The nanobody in these designs covers a patch of helix and adjoining loops on a gamma-glutamylcyclotransferase AIG2-like domain-containing protein from Spiribacter. Small and hydrophobic side chains line the helical part, while the neighboring surface mixes aromatic rings with acidic groups. All structures and effects on binding described here come from predicted complexes and their scores, not from measurement.

Target sequence: MKRIFVYGLLRPGFEGAGLLGDARPLGAATTSGLLYDLGGYPGLVPGAGVVHGEICAVDDTRLPALDAFEDYNPADPAGSLYIRTAMTAWLVASGEAIPVQAYRYNRPVPEHAWIPDGDYARYAAGRG

Starting nanobody: DVQLVESGGGLVQPGGSLRLSCAYSGSIFLVLSVDWYRQAPGKERELVAGIKIGNRKRADSTNYADSVKGRFTISRDSAKNTVYLQMNSLKPEDTAVYYCNARGYTSGGLGDYWGQGTQVTVSS

Here is the predicted structure of the unmutated complex.
């Protein structure tokens, strides 16, 4: 089992949610970073901000499919669109710090596309 | 349990057109690519056309064998889990059994899955 922090297309109600299979939800969480709108999908990059999502416990057998969906090649991280990266997330309900993995965007971001409140589900709902 | 079902084959005159369909279903939960192959009697199976399935982050990409480029078009309908091969300007040398192959993930991992084939015959 791996703990995955999902903040974008892997969240409930988005394109990739079904790829998690029978993942066990741990609950709403935040992590440190900045969130950008990349044209119908988000990117998490390092920075001094707060990004909202959920933590899910995912069967290890699902990781290759998640990596494929996120265009992460473990043999070529530099060439990948996203990189599955270790980081810390905090459960909203308890404040507990959880070691997680998340798909961090691996390309330059357009500065004007910043999502100030760091919540892609809220952002996408407001735009229809 | 993964099923691929080809349809749309038949008999057609030279210069005619056919549209083949490959519908995939079952335990495959992420399809990476769908390829069309063909095999004429006494010949080896050969790649005809392929599509790498995109998503919101990347567009589909297609490739074609030189012998069909400009005459055949591969496309898909994601809502129906179906890939199409539009075959125009058909020639007698296009006569073959056409197979679809899907590469994708089940709970058992990455695999390749084949349909049973559909016959295309181009004859006067």
């Amino acid at each position: 089992m791996k703990r995955i922090f999902v903040y974008g297309l892997l969240r409930p109600g988005f394109e990739g949610a079904g790829l998690l299979g029978d993942a066990r939800p741990l609950g709403a969480a935040t992590t440190s970073g900045l969130l950008y709108d990349l044209g119908g999908y988000p990117g998490l990059v390092p920075g001094a901000g707060v990004v909202h999502g959920e933590i899910c416990a995912v069967d290890d057998t699902r990781l290759p499919a998640l990596d494929a969906f996120e265009d992460y090649n473990p043999a070529d991280p530099a060439g990948s669109l996203y990189i599955r990266t270790a980081m810390t997330a905090w459960l909203v309900a308890s404040g507990e710090a959880i070691p997680v993995q998340a798909y961090r965007y691996n390309r330059p971001v357009p500065e004007h596309a910043w999502i100030p409140d760091g919540d892609y589900a809220r952002y996408a709902a407001g735009r229809g | 349990d993964v099923q691929l079902v080809e349809s749309g084959g038949g008999l057609v005159q030279p210069g005619g057109s056919l549209r083949l369909s490959c519908a995939y279903s079952g335990s495959i939960f992420l399809v990476l690519s769908v390829d069309w192959y063909r095999q004429a009697p006494g010949k080896e199976r050969e790649l005809v056309a392929g599509i790498k399935i995109g998503n919101r982050k990347r567009a589909d990409s297609t490739n074609y064998a030189d012998s069909v480029k400009g005459r055949f078009t591969i496309s898909r309908d994601s809502a129906k889990n179906t890939v199409y091969l539009q075959m125009n300007s058909l020639k007698p040398e296009d006569t073959a059994v056409y197979y679809c192959n899907a590469r994708g993930y089940t709970s058992g991992g990455l695999g390749d899955y084949w349909g049973q084939g559909t016959q295309v015959t181009v004859s006067s």

Residues are numbered sequentially along each chain, without an antibody numbering scheme. At the start, the binder's Phe29 and Leu30 in CDR1 and Tyr105 in CDR3 cover the target's Leu19, Arg62, Pro64 and Ala65. In CDR2, Asn55, Arg56 and Lys57 reach the target's Phe69, Glu70 and nearby residues. Each candidate is made from, and compared with, the best design so far, called the parent.

## Candidate 1: R56V, K57F, Y105V

Together, R56V and K57F in CDR2 and Y105V in CDR3 are strongly disfavored by the calculation. In the parent, Arg56 lies against the target's Leu9 and Glu15, and Tyr105 against Pro64 and Ala65. Lys57 touches Tyr41, Leu81 and Tyr82, hydrogen-bonds to the Phe69 backbone and forms a salt bridge with Glu70.

The variant cannot be placed reliably on the target. Phenylalanine cannot make lysine's polar bonds and both valines have less reach, but the blame cannot be divided among them.

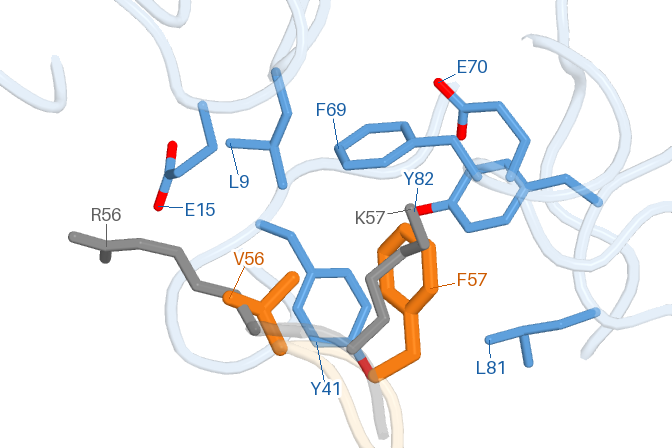
K57F and R56V near the target's Leu9, Glu15, Tyr41 and Glu70, with old side chains in gray, new ones in orange and target residues in blue. Throughout, dashed lines are the polar contacts of just the one model drawn; the text goes by what most predictions agree on, which may be fewer bonds.

## Candidate 2: R56Y, K57H, G108R

With R56Y and K57H in CDR2 and G108R in CDR3, computed binding goes up. Tyr56 keeps arginine's contact with the target's Leu9, leaves Glu15, and settles against Tyr41, Phe69 and Tyr82 while hydrogen-bonding to Glu70. His57 retains Tyr41 and Leu81 and hydrogen-bonds to Asp71, giving up lysine's bonds to Phe69 and Glu70.

Tyrosine seems well suited here, offering a ring to aromatic neighbors and a hydroxyl to a carboxylate. Position 108 has no lasting contact before or after. The gain belongs to the three substitutions as a set, and all pass into the new parent.

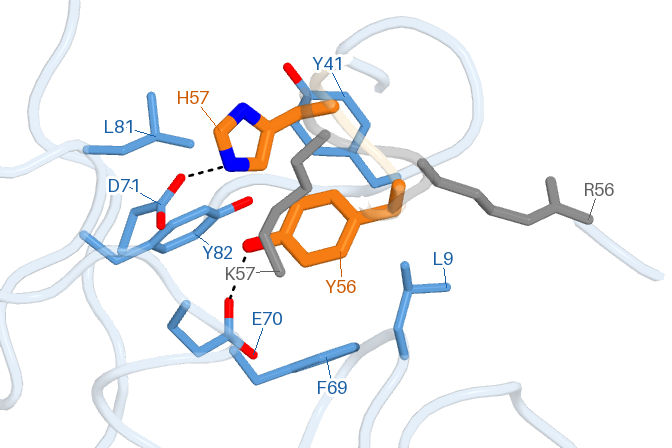
R56Y and K57H among the target's Leu9, Tyr41, Phe69, Glu70, Asp71 and Tyr82.

## Candidate 3: L32F

L32F, in CDR1, is predicted to be very damaging. Leu32 only grazes the target's Ala68, and with phenylalanine there the complex has no dependable arrangement. The larger ring may crowd the interface edge or disturb the binder's loop, though so light a contact explains little.

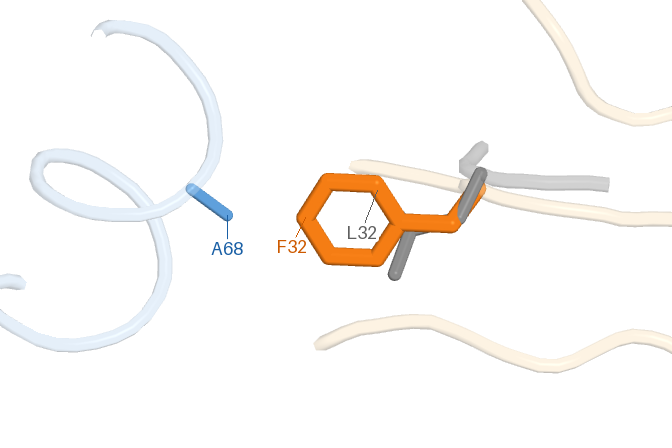
L32F beside the target's Ala68.

## Candidate 4: F29T, N55F, S107L

The combination of F29T, N55F and S107L, one in each CDR, is far inferior by the score. The parent's Phe29 rests on the target's Leu19, Arg62 and Ala65, Asn55 hydrogen-bonds to the Phe69 backbone, and Ser107 brushes Thr61.

No clear binding mode emerges for the variant. It loses both a broad hydrophobic ring and a hydrogen-bonding amide while adding bulk at the rim, and any of these could matter.

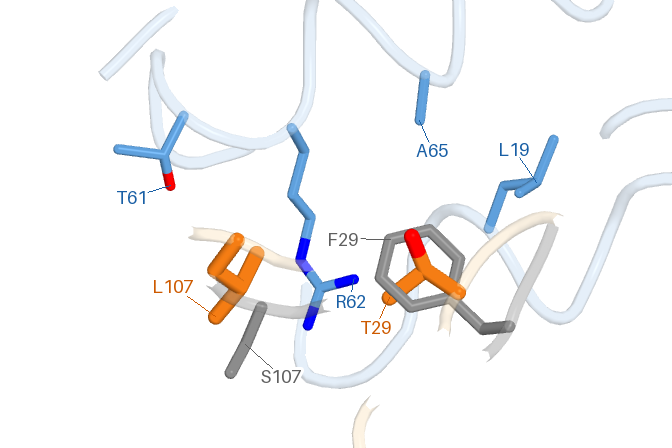
F29T and S107L near the target's Leu19, Thr61, Arg62 and Ala65.

## Candidate 5: Y56T

Y56T on its own is predicted to bind much more weakly. Thr56 still touches the target's Leu9 and Tyr41 and makes new hydrogen bonds with Glu15, while the binder's His57 gains contact with Glu70. However, tyrosine's contacts with Phe69 and Tyr82 disappear, as does its hydrogen bond to Glu70. The new polar bonds apparently cannot make up for a ring that fills this aromatic site.

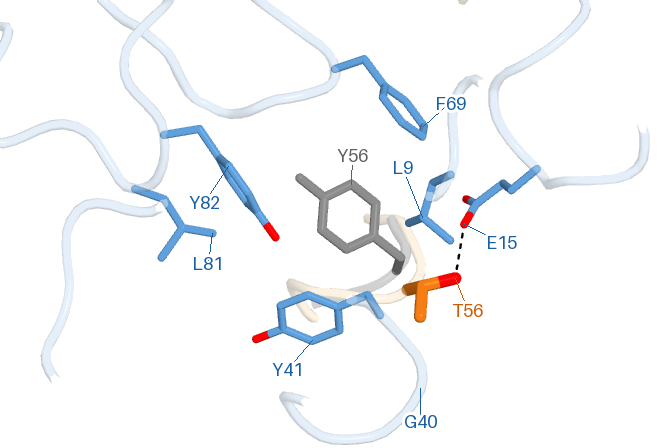
Y56T with the target's Leu9, Glu15, Tyr41, Phe69 and Tyr82.

## Candidate 6: L30P, Y56R, Y105R

Computed binding falls sharply with L30P, Y56R and Y105R, and the variant's position on the target becomes uncertain. In the parent, Leu30 covers the target's Leu19 and Ala65, Tyr56 occupies the aromatic site, and Tyr105 covers Pro64 and Ala65. Proline may distort CDR1, and the arginines put charge where rings met largely nonpolar surface. These effects are not separated.

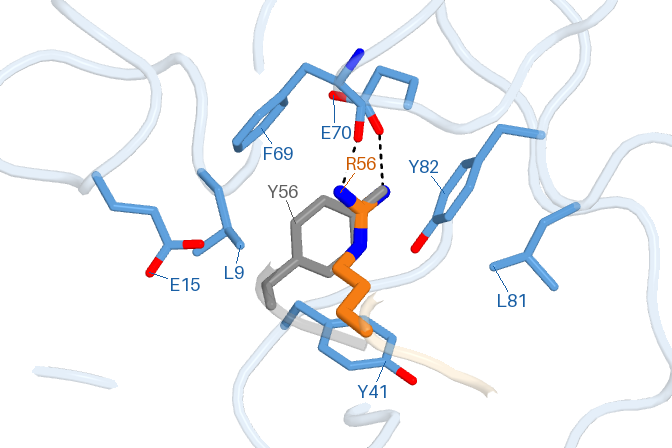
Y56R with the target's Leu9, Glu15, Tyr41, Phe69, Glu70 and Tyr82.

## Candidate 7: F29Y, L32N, H57K

The calculation heavily disfavors F29Y, L32N and H57K together, and yields no trustworthy complex. F29Y adds a hydroxyl to the ring lying against the target's Leu19, Arg62 and Ala65. L32N puts an amide near Ala68, and H57K removes the imidazole bonded to Asp71. Lysine had a defined place in the starting design, so it seems unlikely to be the whole explanation.

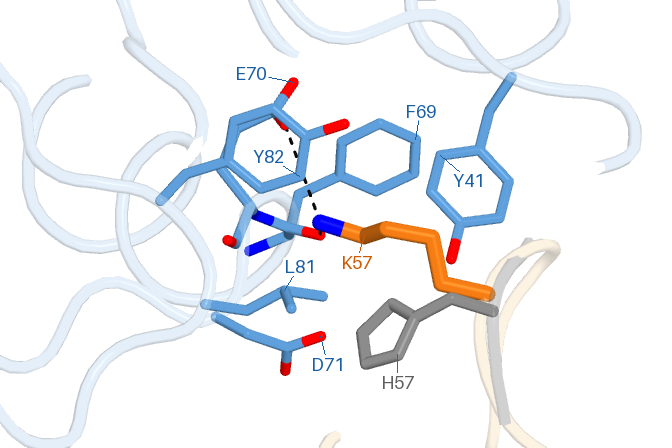
H57K near the target's Tyr41, Glu70, Asp71 and Leu81.

## Candidate 8: Y56E

Y56E is predicted to be severely damaging, leaving the binder without a well-defined position. Glutamate has no ring to offer the target's Tyr41, Phe69 and Tyr82. It also brings a negative charge to a site flanked by Glu15 and Glu70, so repulsion probably adds to the lost packing.

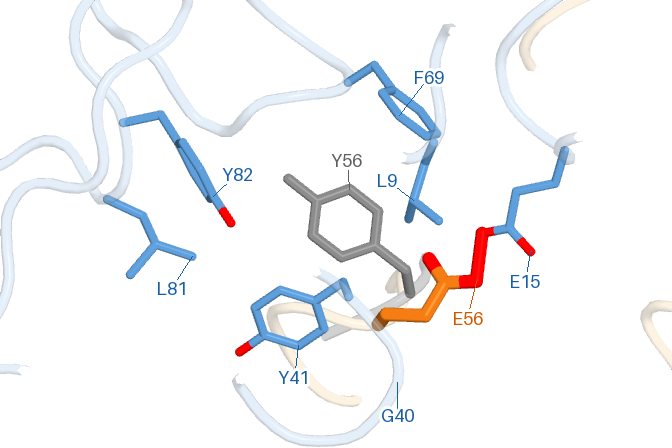
Y56E with the target's Leu9, Glu15, Tyr41, Phe69 and Tyr82.

## Candidate 9: G104A

G104A, in CDR3, is predicted to be advantageous. Neither glycine nor alanine holds a contact with the target. The differences appear in CDR1, where Phe29 gains the target's Thr61 and Leu30 gains Ala68 and Phe69. Alanine restricts the backbone more than glycine does, so it may steady the loop beside Tyr105 and indirectly reseat CDR1. Ala104 is carried forward.

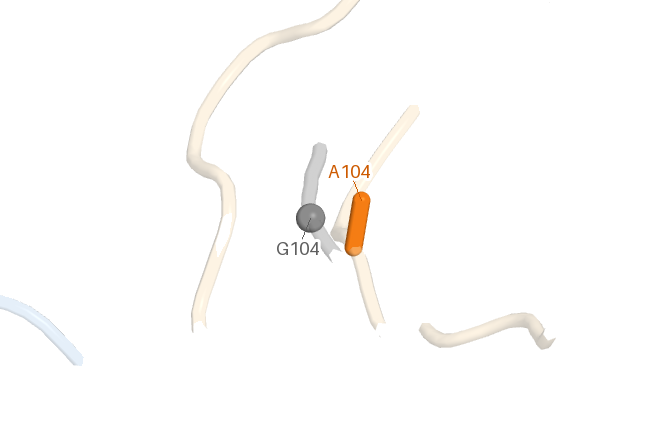
G104A, with no target residue close enough to be drawn.

## Candidate 10: L32E

The candidate carrying L32E is predicted to bind more tightly than its parent. Glu32 gives up leucine's faint touch on the target's Ala68, and the binder's Leu30 loses contact with Ala65 and Phe69. These losses do not explain the gain. Taken with L32F, the result suggests that position 32 is a poor place to add hydrophobic bulk. Glu32 joins the parent.

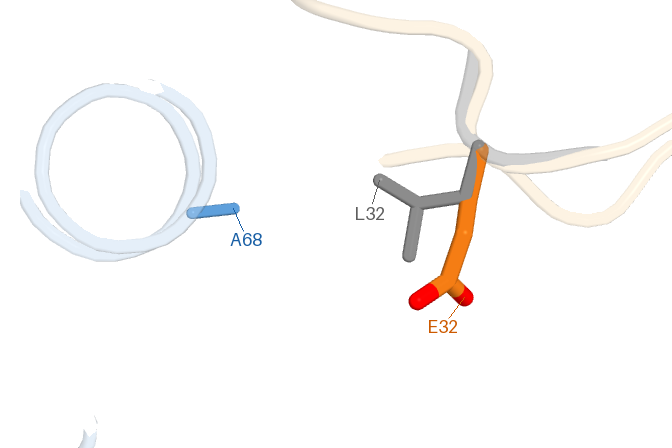
L32E beside the target's Ala68.

## Candidate 11: L30V, Y56R, S107K

L30V, Y56R and S107K give a candidate that is much inferior by the score and has no reliable docking. Valine shortens the side chain that now spans the target's Leu19 and Ala68. Arginine removes the ring from the aromatic site, and lysine puts a long, charged chain where Ser107 meets Thr61. Earlier results make the loss of Tyr56 a suspect, without clearing the other two.

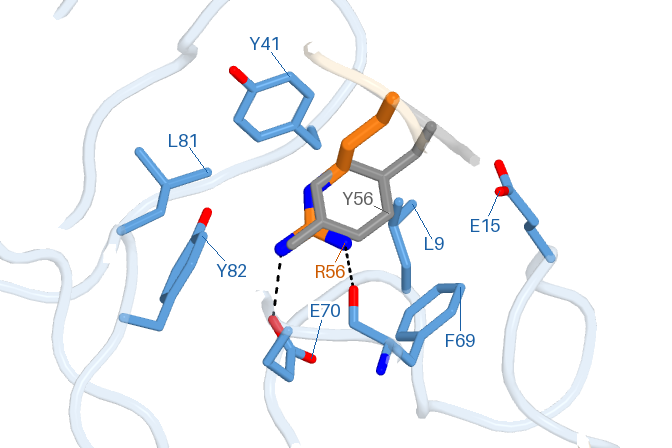
Y56R near the target's Leu9, Tyr41, Phe69, Glu70 and Tyr82.

## Candidate 12: Y105L

With Y105L alone, computed binding goes down steeply. Tyr105 lies across the target's Pro64, Ala65 and Ala68, whereas the leucine variant finds no convincing fit. Those small side chains form a shallow helical face that a flat ring can cover well. Since leucine is also hydrophobic, tyrosine's shape and reach probably matter.

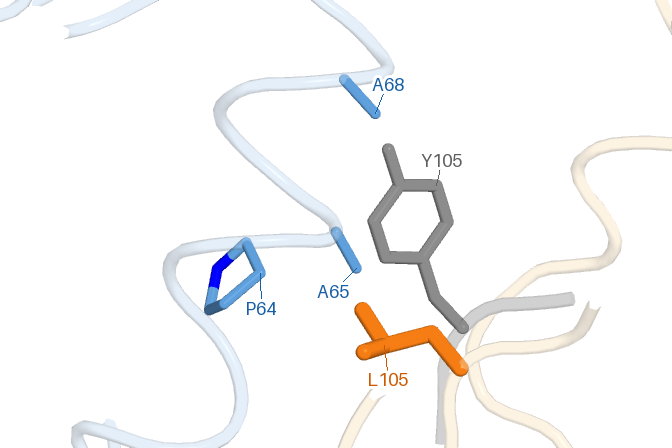
Y105L over the target's Pro64, Ala65 and Ala68.

## Candidate 13: N55F

N55F, now by itself, is strongly disfavored by the calculation. Phe55 touches the target's Phe69 but cannot reproduce asparagine's hydrogen bond to that residue's backbone, and His57 loses its bond to Asp71. The binder's Leu30 picks up Ala65 and Phe69, and Tyr56 adds packing with Glu70, yet these do not compensate. The polar bonds of CDR2 appear to be worth more here than extra nonpolar contact.

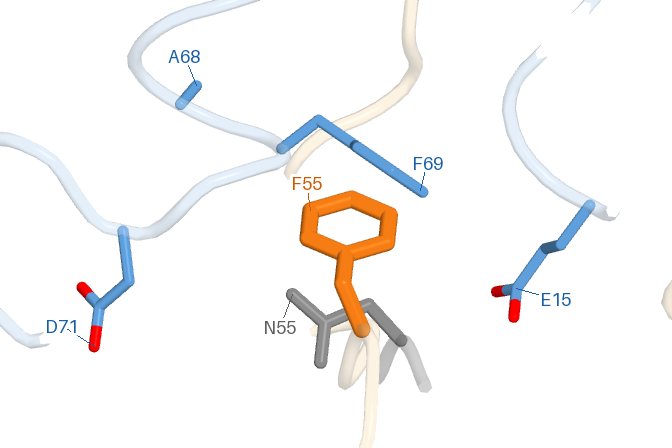
N55F near the target's Glu15, Ala68, Phe69 and Asp71.

## Candidate 14: L30A, R58Y, Y105P

Predicted binding is far weaker with L30A, R58Y and Y105P, and the modelled placement is unreliable. Alanine offers little to the target's Leu19 and Ala68, and proline cannot span the helix as Tyr105 does. R58Y removes the charge with which CDR2's Arg58 forms a salt bridge to Asp71. Changing Tyr105 was costly by itself, so this result does not establish the value of that bridge.

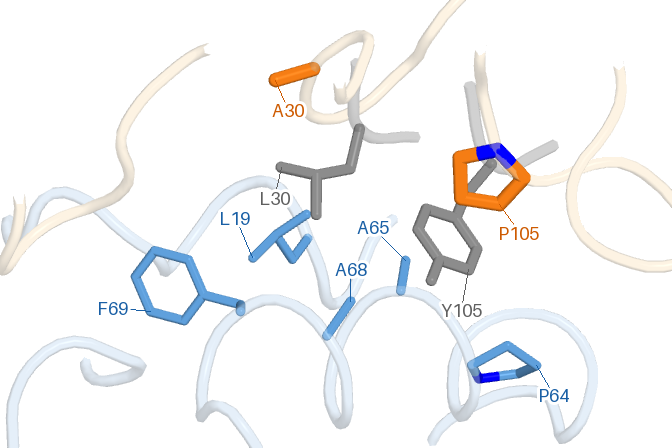
Y105P and L30A, with the variant laid onto the earlier design's pose, near the target's Leu19, Pro64, Ala65, Ala68 and Phe69.

## Candidate 15: F29L, Y56R, H57K

F29L, Y56R and H57K together rank far below the parent by the score. Leu29 keeps phenylalanine's contacts with the target's Arg62 and Ala65, and Leu30 regains Phe69. The other substitutions restore the starting CDR2. Arg56 turns to Leu9 and Glu15, hydrogen-bonding through the backbone to the latter, and Lys57 recovers its bonds to Phe69 and Glu70 in place of Asp71.

Position 56 thus no longer engages the aromatic cluster. That is a plausible cause, although the smaller side chain at 29 may contribute.

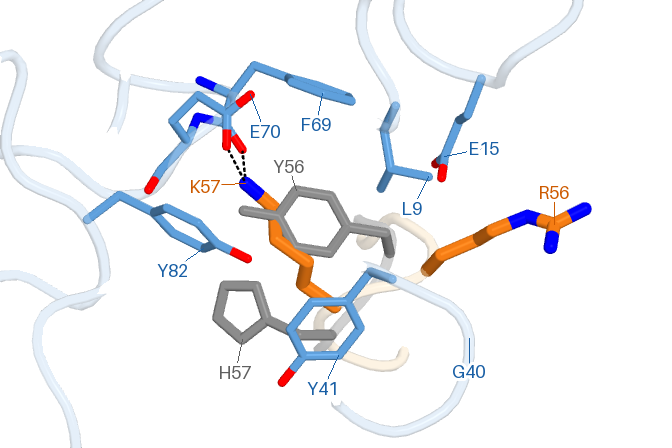
Y56R and H57K with the target's Leu9, Glu15, Tyr41, Phe69, Glu70 and Tyr82.

## Candidate 16: H57K

H57K alone is predicted to bind more weakly. Lys57 keeps histidine's contacts with the target's Tyr41 and Leu81, hydrogen-bonds to the Phe69 backbone, and forms salt bridges with Glu70 and Asp71. Meanwhile the binder's Tyr56 loses Tyr82 and touches Glu15 instead.

Lysine looks attractive beside these acids, but histidine may leave the neighboring ring better seated. The drop is smaller than in candidate 15, which points to an added cost from F29L, Y56R or both.

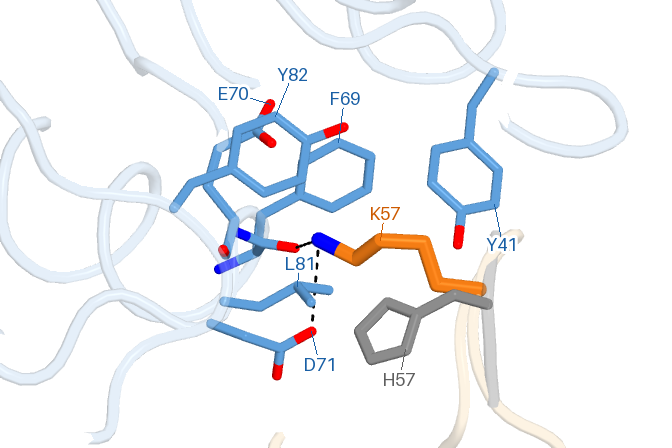
H57K among the target's Tyr41, Phe69, Glu70, Asp71, Leu81 and Tyr82.

## Candidate 17: L30R, Y105L, S107G

L30R, Y105L and S107G are predicted to be highly damaging as a group, and no dependable complex results. Arginine brings charge to the target's nonpolar Leu19 and Ala68, leucine replaces the ring over Pro64, Ala65 and Ala68, and glycine removes the side chain next to Thr61. Y105L alone had a similar outcome, so little can be concluded about the other two.

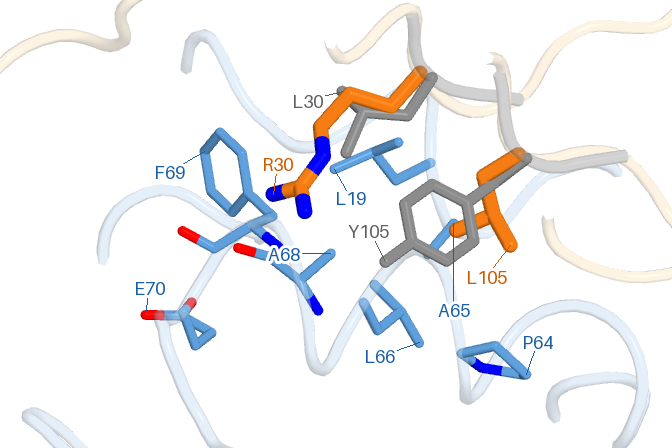
Y105L and L30R, with the variant laid onto the earlier design's pose, near the target's Leu19, Pro64, Ala65, Ala68 and Phe69.

## The resulting design

The best design overall is candidate 10, which carries L32E, R56Y, K57H, G104A and G108R. It is far superior to the start by the score, and its interface is predicted with confidence.

Final nanobody: DVQLVESGGGLVQPGGSLRLSCAYSGSIFLVESVDWYRQAPGKERELVAGIKIGNYHRADSTNYADSVKGRFTISRDSAKNTVYLQMNSLKPEDTAVYYCNARAYTSRGLGDYWGQGTQVTVSS

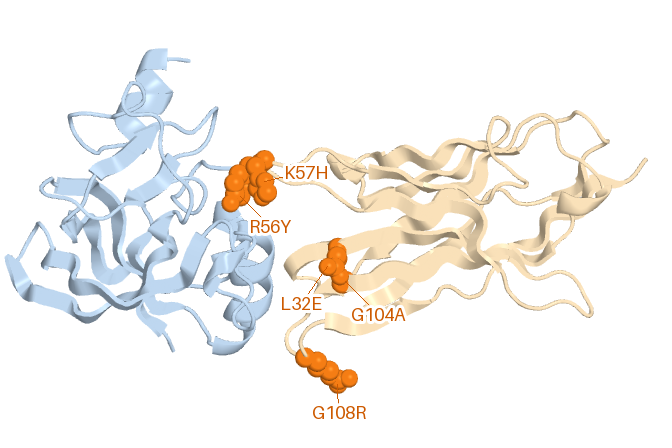
The whole final complex, with the target in pale blue, the binder in pale orange and side chains that differ from the start as orange spheres.

## What this target wants

In CDR2, the predictions favor tyrosine at 56, seated among the target's Leu9, Tyr41, Phe69 and Tyr82 and hydrogen-bonded to Glu70. They also favor the amide of Asn55 for the Phe69 backbone, and histidine over lysine at 57, beside Tyr41, Leu81 and Asp71. Arg58 adds a salt bridge to Asp71, though it was never changed alone.

On the helical side, they favor tyrosine at 105 over the target's Pro64, Ala65 and Ala68. The binder's Phe29 and Leu30 supply hydrophobic cover for Leu19, Arg62, Ala65 and Ala68, and Ser107 meets Thr61, but these three were only varied in combinations. Away from direct contact, alanine at 104 and glutamate at 32 each improve computed binding, while the role of Arg108 is unresolved.

The calculations argue against a small or acidic residue at 56, leucine at 105, and phenylalanine at 32 or 55. They also caution that new hydrogen bonds or salt bridges can accompany weaker predicted binding when the aromatic packing at 56 is disturbed.